The target is a MerR family transcriptional regulator from Brevibacterium, possibly a single domain of it. The site is largely helical, with histidines and charged side chains beside a hydrophobic patch and short stretches of loop. The binder is a 122-residue nanobody, numbered sequentially rather than by an antibody scheme.

Target sequence: MKIGDAAAQLGTAAHVLRHWEDEGVVVPDRTASGHRDYSTEHLSRCRIVLSCQSVGMSLAEIRAILHRGEAGRTEVIAARLSAIRAQRTSLDSAEKFLLHVRSCRHDLMTRCPECSEYAG

Starting nanobody: QVQLVESGGGLVQAGGSLRLSCAASGLTSSIIVSGWFRQAPGKEREFVAAIYRSGSTYYADSVKGRFTISRDNSKNTQYLQMNSLKPEDTAVYYCAADTREIPSGNSGYAYWGQGTQVTVSS

Structure prediction before any mutation:
């Protein structure tokens, strides 16, 4: 698949994919004429890059994860897992609060101990 | 938030040169990629050039070898040097920037300037 078609399928631009190649993140094959050729495996790796960026990872962090022997890979993974756990805890607290609010009979949330505990 | 202001457009004869400037303000340290797009009357906006924080540059085939994008980080300004201009380069040129390495939105970049007219006469 040519780079323009790959970019369109991924919802991005050709210069973005060229940048990913230059940074060693996803390196496509080359045709005999020298044009970039993206396989289904290359597109799958590109989708992984997009997913990682959607959770706030930098391209450098993504490159470290994609290369098994990369120095600092374990530290990158551990730091990202720690960030994910913190976010999950916050979302769990928000969910518990909203479930309480839905069933809460108090007229004012500040009069409810459970509502006030979430705020404070 | 990032604000972008273009300058340097104008009228030039074919074969001539112009330099466009794009000054950035606001949260400029968060910019990962910036670049230029252009739109001729009755046509869709097209990619011209991009420069990444790393210094890597990319060009549309139609301008490669004639246009050069560069950046002055001390002034938060990027430039498009346009040489060997042709009548088909006539367009409104827009500066654009994004804080992600995957530009989003309908036109791909999150922040846009107002545009500057470049007219190349034959």

All structures and binding effects here are computed, and only experiment could confirm them. Each variant is made from the incumbent, the best design so far, and compared with it. Mutated residues always belong to the binder.

## Variant 1: CDR2 and CDR3

Ser56 to Lys, Asn106 to Asp and Tyr109 to Phe come together. Ser56 grazes target His19, Asn106 has no steady partner, and Tyr109 packs against and hydrogen-bonds to target His15.

The variant ranks higher and becomes the incumbent. Lys56 brushes target Asp22, and Asp106 skims target residues 11 to 13. Phe109 keeps the packing without the hydroxyl, while binder Ser107 gains a backbone hydrogen bond to target His15, possibly compensating. Binder Glu101 gains packing on target Ser58, and binder Tyr52 loses its packing on target His15. No single mutation can be credited.

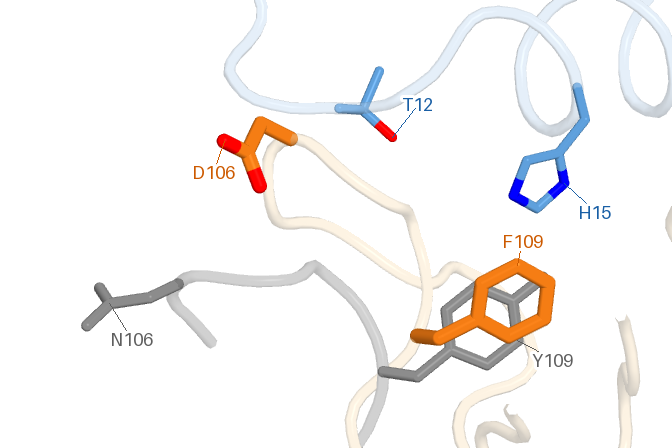
Tyr109 to Phe and Asn106 to Asp, with old side chains gray, new ones orange, and target Thr12 and His15 blue. These views use one predicted model apiece and draw its polar contacts as dashes; the text goes by what most predictions agree on, which may be fewer bonds.

## Variant 2: position 58

Tyr58 to His changes a CDR2 residue that lies against target Arg18, His19 and Asp22 and hydrogen-bonds to that aspartate.

It ranks far lower, with no reliable binding pose. The smaller histidine probably cannot both cover this helical surface and reach the carboxylate.

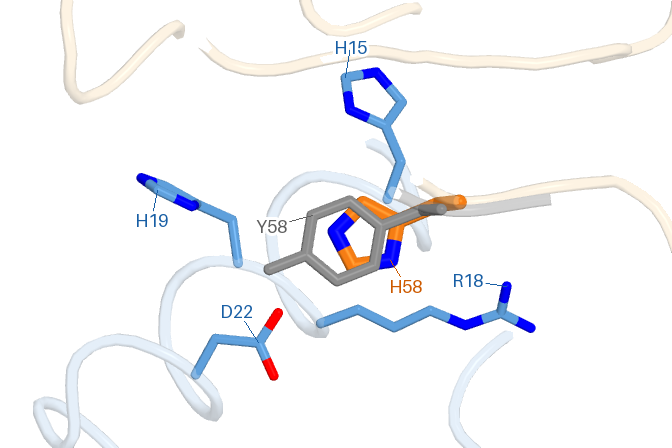
Tyr58 to His beside target Arg18, His19 and Asp22.

## Variant 3: positions 50 and 105

Ala50 to Gln and Gly105 to Tyr enlarge two small residues. Ala50, in CDR2, rests on target His15, and Gly105, in CDR3, shares a main-chain hydrogen bond with target Gly11.

The calculation strongly disfavors the pair and cannot place the binder confidently. Either addition might crowd a close fit.

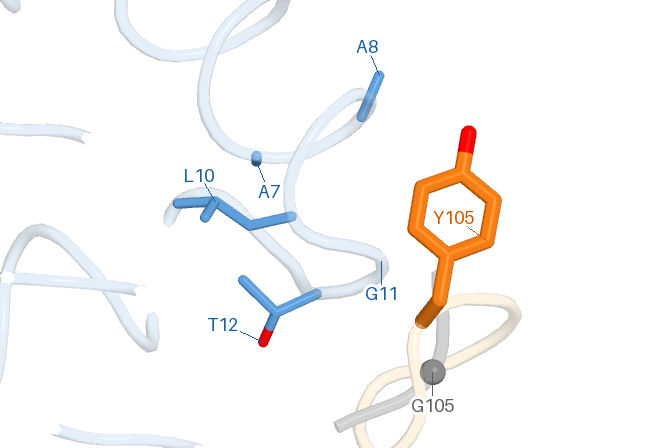
Gly105 to Tyr, overlaid on the earlier pose near target Gly11 and Thr12.

## Variant 4: charge in CDR3

Asp106 to Lys and Phe109 to Arg alter a light contact with target residues 11 to 13 and the packing on target His15.

This variant ranks much worse, and its pose is uncertain. Flexible cations may suit the histidine's surroundings poorly, though the two effects are inseparable.

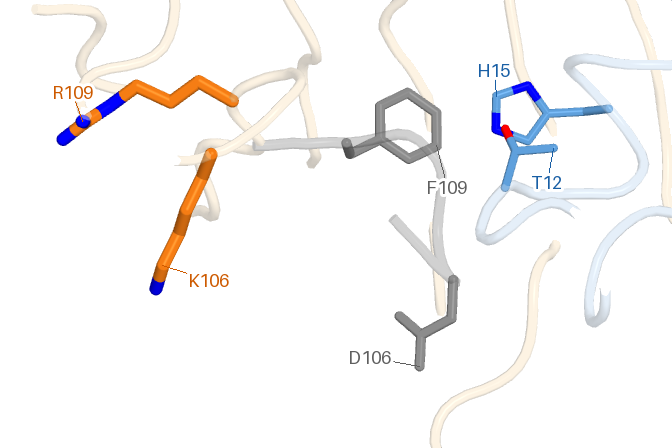
Asp106 to Lys and Phe109 to Arg, overlaid on the earlier pose near target Thr12 and His15.

## Variant 5: position 34

Ser34 to Ala removes a hydroxyl from a CDR1 residue with no steady target contact.

The calculation favors it, and the mutation is kept. Ala34 has no steady partner either, so contacts do not explain the gain.

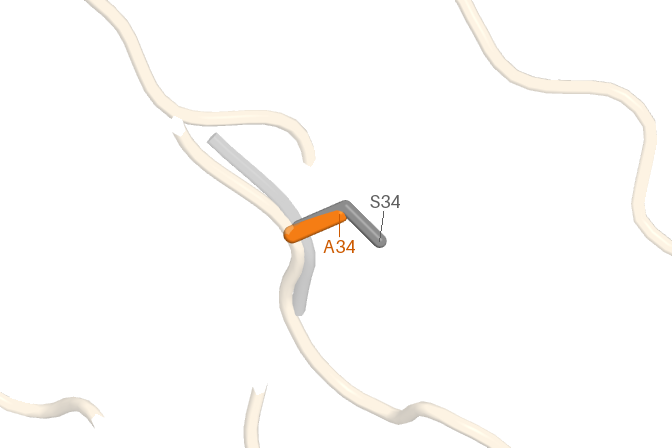
Ser34 to Ala, with no target residue near enough to draw.

## Variant 6: positions 58, 105 and 107

Tyr58 to Ile accompanies Gly105 to Asp and Ser107 to Tyr. The original residues hydrogen-bond to target Asp22, Gly11 and His15 respectively, the last two through their backbones.

Predicted binding is far weaker, and no convincing pose emerges. Isoleucine cannot supply the tyrosine's hydrogen bond, and the larger CDR3 residues may also distort their loop.

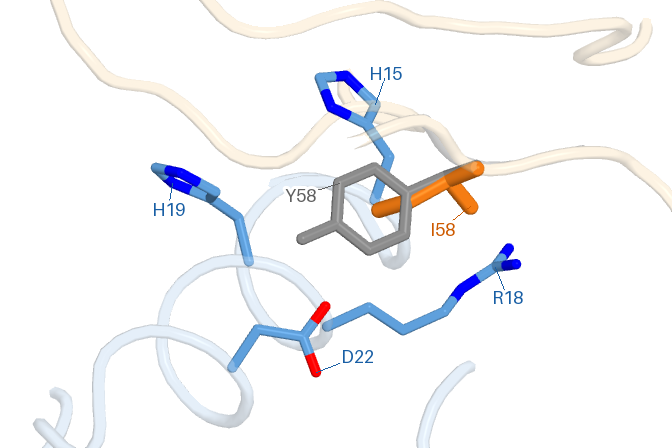
Tyr58 to Ile, overlaid on the earlier pose by target Arg18, His19 and Asp22.

## Variant 7: positions 33 and 106

Val33 to Ala trims a CDR1 residue that grazes target His15, while Asp106 to Asn restores the starting residue beside target Gly11.

The variant ranks lower. Ala33 loses touch, Asn106 packs on target Gly11, and binder Tyr58 gains packing on target His15. However, binder Gly105 loses its hydrogen bond to target Gly11, which may outweigh the added packing.

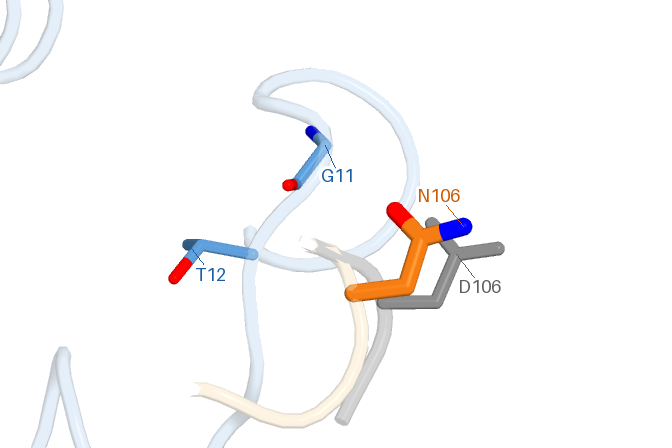
Asp106 to Asn beside target Gly11 and Thr12.

## Variant 8: position 58

Tyr58 to Met places a flexible thioether where the ring meets target Arg18, His19 and Asp22.

It is strongly disfavored by the calculation, with no dependable pose. Hydrophobic bulk apparently cannot replace a flat ring tipped with a hydrogen-bond donor.

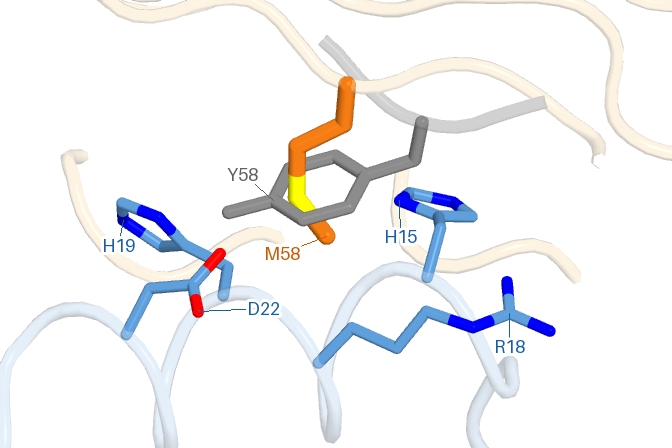
Tyr58 to Met beside target Arg18, His19 and Asp22.

## Variant 9: leucines in CDR3

Ile102 to Leu is paired with Gly105 to Leu. Ile102 nestles among target Trp20, Val49, Leu50, Gln53, Leu59 and Ile62, while Gly105 bonds to the backbone of target Gly11.

The pair ranks far worse and lacks a trustworthy pose. Different branching could spoil the hydrophobic fit, or losing glycine could strain the loop.

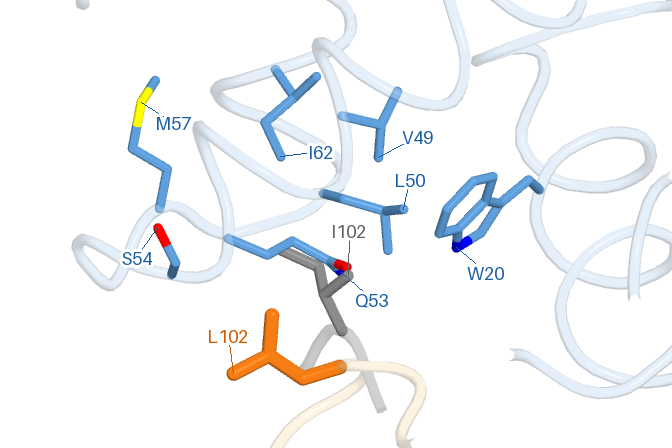
Ile102 to Leu among target Trp20, Val49, Leu50, Gln53 and Ile62.

## Variant 10: CDR1 and CDR2

Ile32 to Phe changes a residue without steady contacts, and Ser54 to Asp changes one that grazes target His19 and Glu23.

This variant is predicted to bind more tightly and becomes the incumbent. Target His19 now receives packing from Phe32 and binder Lys56, plus a hydrogen bond from Asp54. Binder Tyr52 adds a bond to the backbone of target His15. Enclosing His19 plausibly outweighs the repulsion between Asp54 and target Glu23, though neither mutation is tested alone.

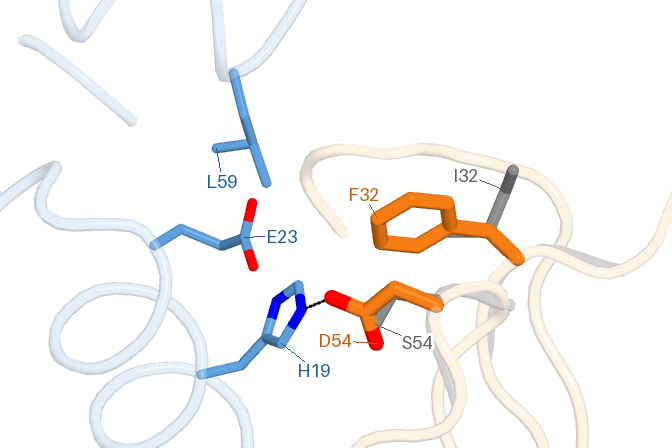
Ser54 to Asp and Ile32 to Phe near target His19 and Glu23.

## Variant 11: positions 54, 100 and 109

Asp54 to Tyr, Arg100 to Ser and Phe109 to Ser affect, respectively, a hydrogen bond to target His19, a glancing contact with target Gln53 and packing on target His15.

The combination ranks much lower, with its placement unresolved. Removing partners from both histidines may cost more than relieving the repulsion at target Glu23 saves.

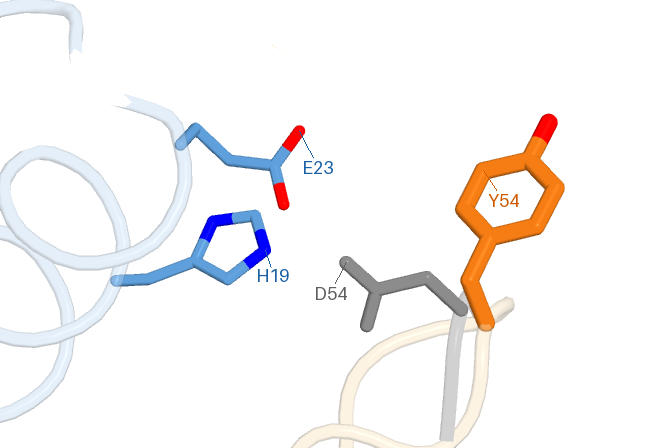
Asp54 to Tyr, overlaid on the earlier pose near target His19 and Glu23.

## Variant 12: all three loops

Phe32 to Ser and Tyr58 to Thr remove two rings that lie against target His19. Gly105 to Pro changes the residue bonded to target Gly11.

The prediction is for far weaker binding, without a settled pose. The short replacements probably leave the helix uncovered, while proline restricts the backbone and lacks an amide hydrogen.

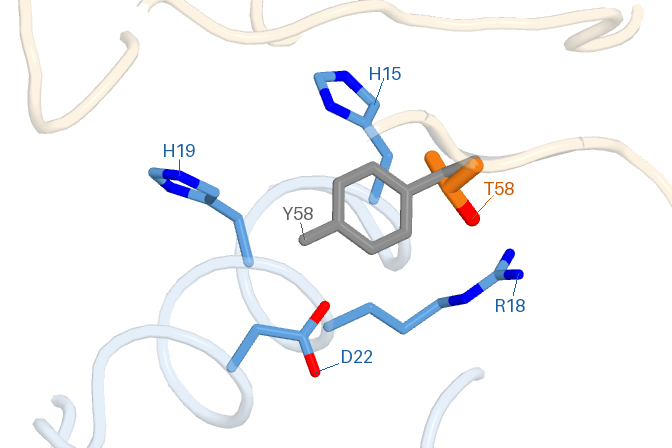
Tyr58 to Thr, overlaid on the earlier pose by target Arg18, His19 and Asp22.

## Variant 13: three aromatic positions

Tyr52 to His, Tyr58 to Phe and Phe109 to Ala come together. Tyr52 hydrogen-bonds to target His15 and packs on target His19, Tyr58 bonds to target Asp22, and Phe109 leans on target His15.

The variant ranks far lower and finds no reliable pose. Phe58 would lack only the hydroxyl, but the accompanying mutations obscure that group's worth.

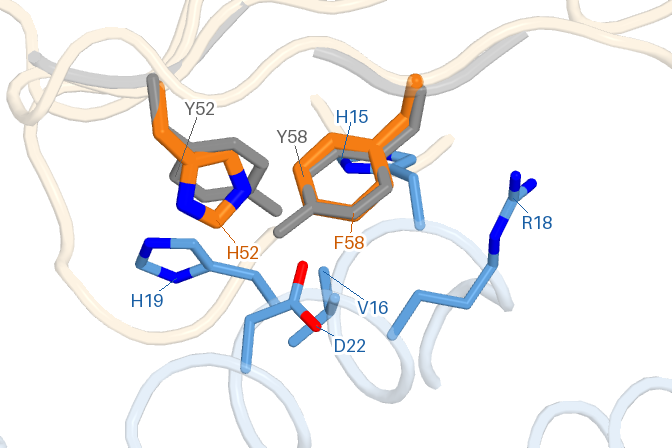
Tyr58 to Phe and Tyr52 to His, overlaid on the earlier pose by target His15, His19 and Asp22.

## Variant 14: positions 52, 101 and 102

Tyr52 to Leu joins Glu101 to Asp and Ile102 to Leu. Tyr52 engages target His15 and His19, Glu101 hydrogen-bonds to the backbone of target Leu59, and Ile102 fills the hydrophobic patch.

The calculation heavily disfavors this set, leaving the pose in doubt. Leu52 cannot form side-chain hydrogen bonds, Asp101 may fall short, and Leu102 may fit differently.

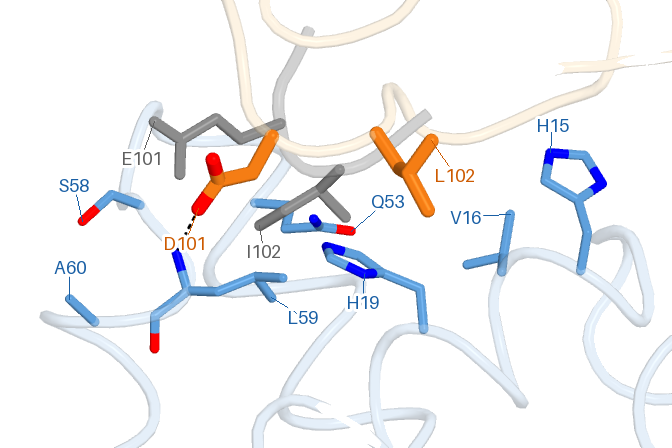
Ile102 to Leu and Glu101 to Asp near target Gln53, Ser58 and Leu59.

## Variant 15: positions 54, 58 and 109

Asp54 to His, Tyr58 to Asn and Phe109 to Tyr change partners of target His19, Asp22 and His15 respectively.

The result ranks far worse, with no credible pose. The starting design accommodates Tyr109, so suspicion falls on the CDR2 mutations, particularly the loss of the ring at 58.

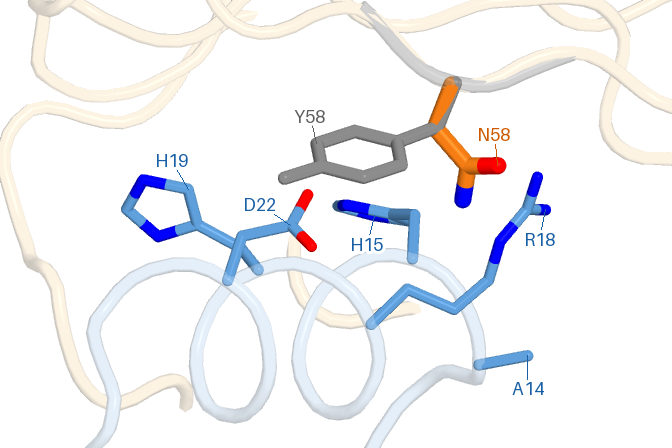
Tyr58 to Asn, overlaid on the earlier pose by target Arg18, His19 and Asp22.

## Variant 16: positions 58, 103 and 105

Tyr58 to Gln, Pro103 to Ser and Gly105 to Arg alter residues that contact target Asp22, Val16 and Gly11 respectively.

Binding is predicted to be much weaker, and the pose is uncertain. Glutamine offers hydrogen bonding without a ring, and replacing proline and glycine may reshape CDR3.

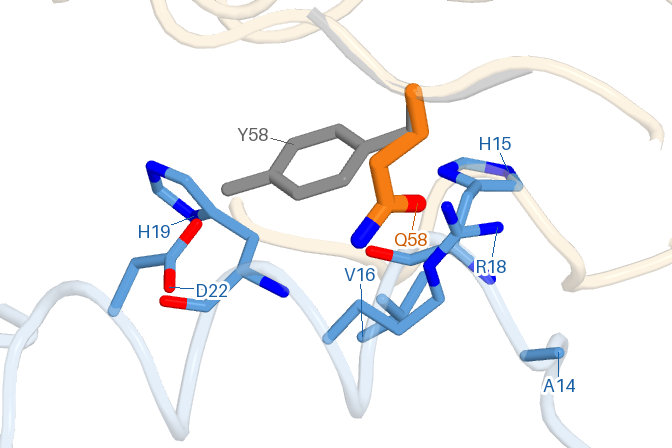
Tyr58 to Gln, overlaid on the earlier pose by target Arg18, His19 and Asp22.

## Variant 17: position 101

Glu101 to Met replaces a residue that packs on target Ser58 and hydrogen-bonds to the backbone of target Leu59.

It ranks worse. Met101 keeps the packing and gains a backbone hydrogen bond to target Gln53, but loses the bond to target Leu59. Binder Ile102 also leaves target Ile62, and binder Gly105 releases target Gly11, suggesting that the carboxylate helps position the loop.

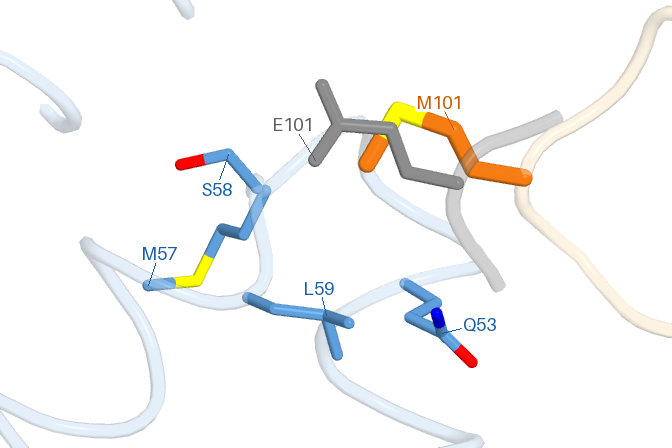
Glu101 to Met near target Gln53, Ser58 and Leu59.

## What the target wants

The best design is variant 10, carrying Ile32 to Phe, Ser34 to Ala, Ser54 to Asp, Ser56 to Lys, Asn106 to Asp and Tyr109 to Phe. It ranks far higher than the start, with moderate confidence in its modelled interface.

Final nanobody: QVQLVESGGGLVQAGGSLRLSCAASGLTSSIFVAGWFRQAPGKEREFVAAIYRDGKTYYADSVKGRFTISRDNSKNTQYLQMNSLKPEDTAVYYCAADTREIPSGDSGFAYWGQGTQVTVSS

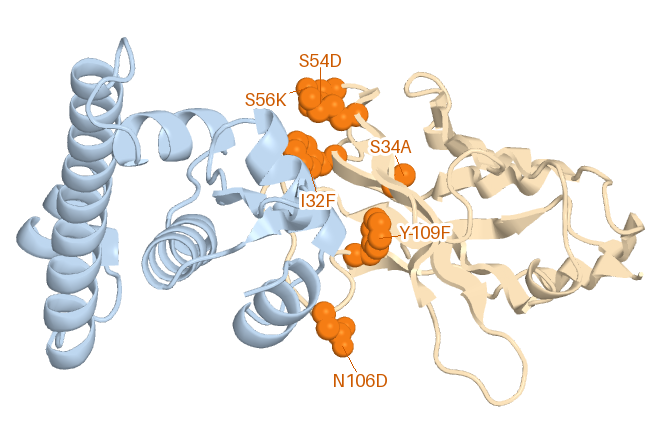
The final complex, with the target pale blue, the binder pale orange and mutated side chains as orange spheres.

The predictions favor enclosing both target histidines. Binder Phe47, Ala50 and Phe109 pack on His15, binder Phe32 and Asp54 offer His19 a ring and a hydrogen bond, and binder Tyr52 bridges the two. Binder Lys56 forms a salt bridge with target Glu23. The clearest preference is for tyrosine at binder position 58, covering the helix and bonding to target Asp22: every variant replacing it ranks far lower, including two single mutations.

In CDR3, the calculations favor Glu101 against the target backbone, Ile102 in the hydrophobic patch, Pro103 on target Val16 and Gly105 against target Gly11, although of these only Glu101 is tested alone. They argue against shrinking the aromatic side chains, removing the carboxylate at 101 and, more tentatively, adding bulk at 50 or 105.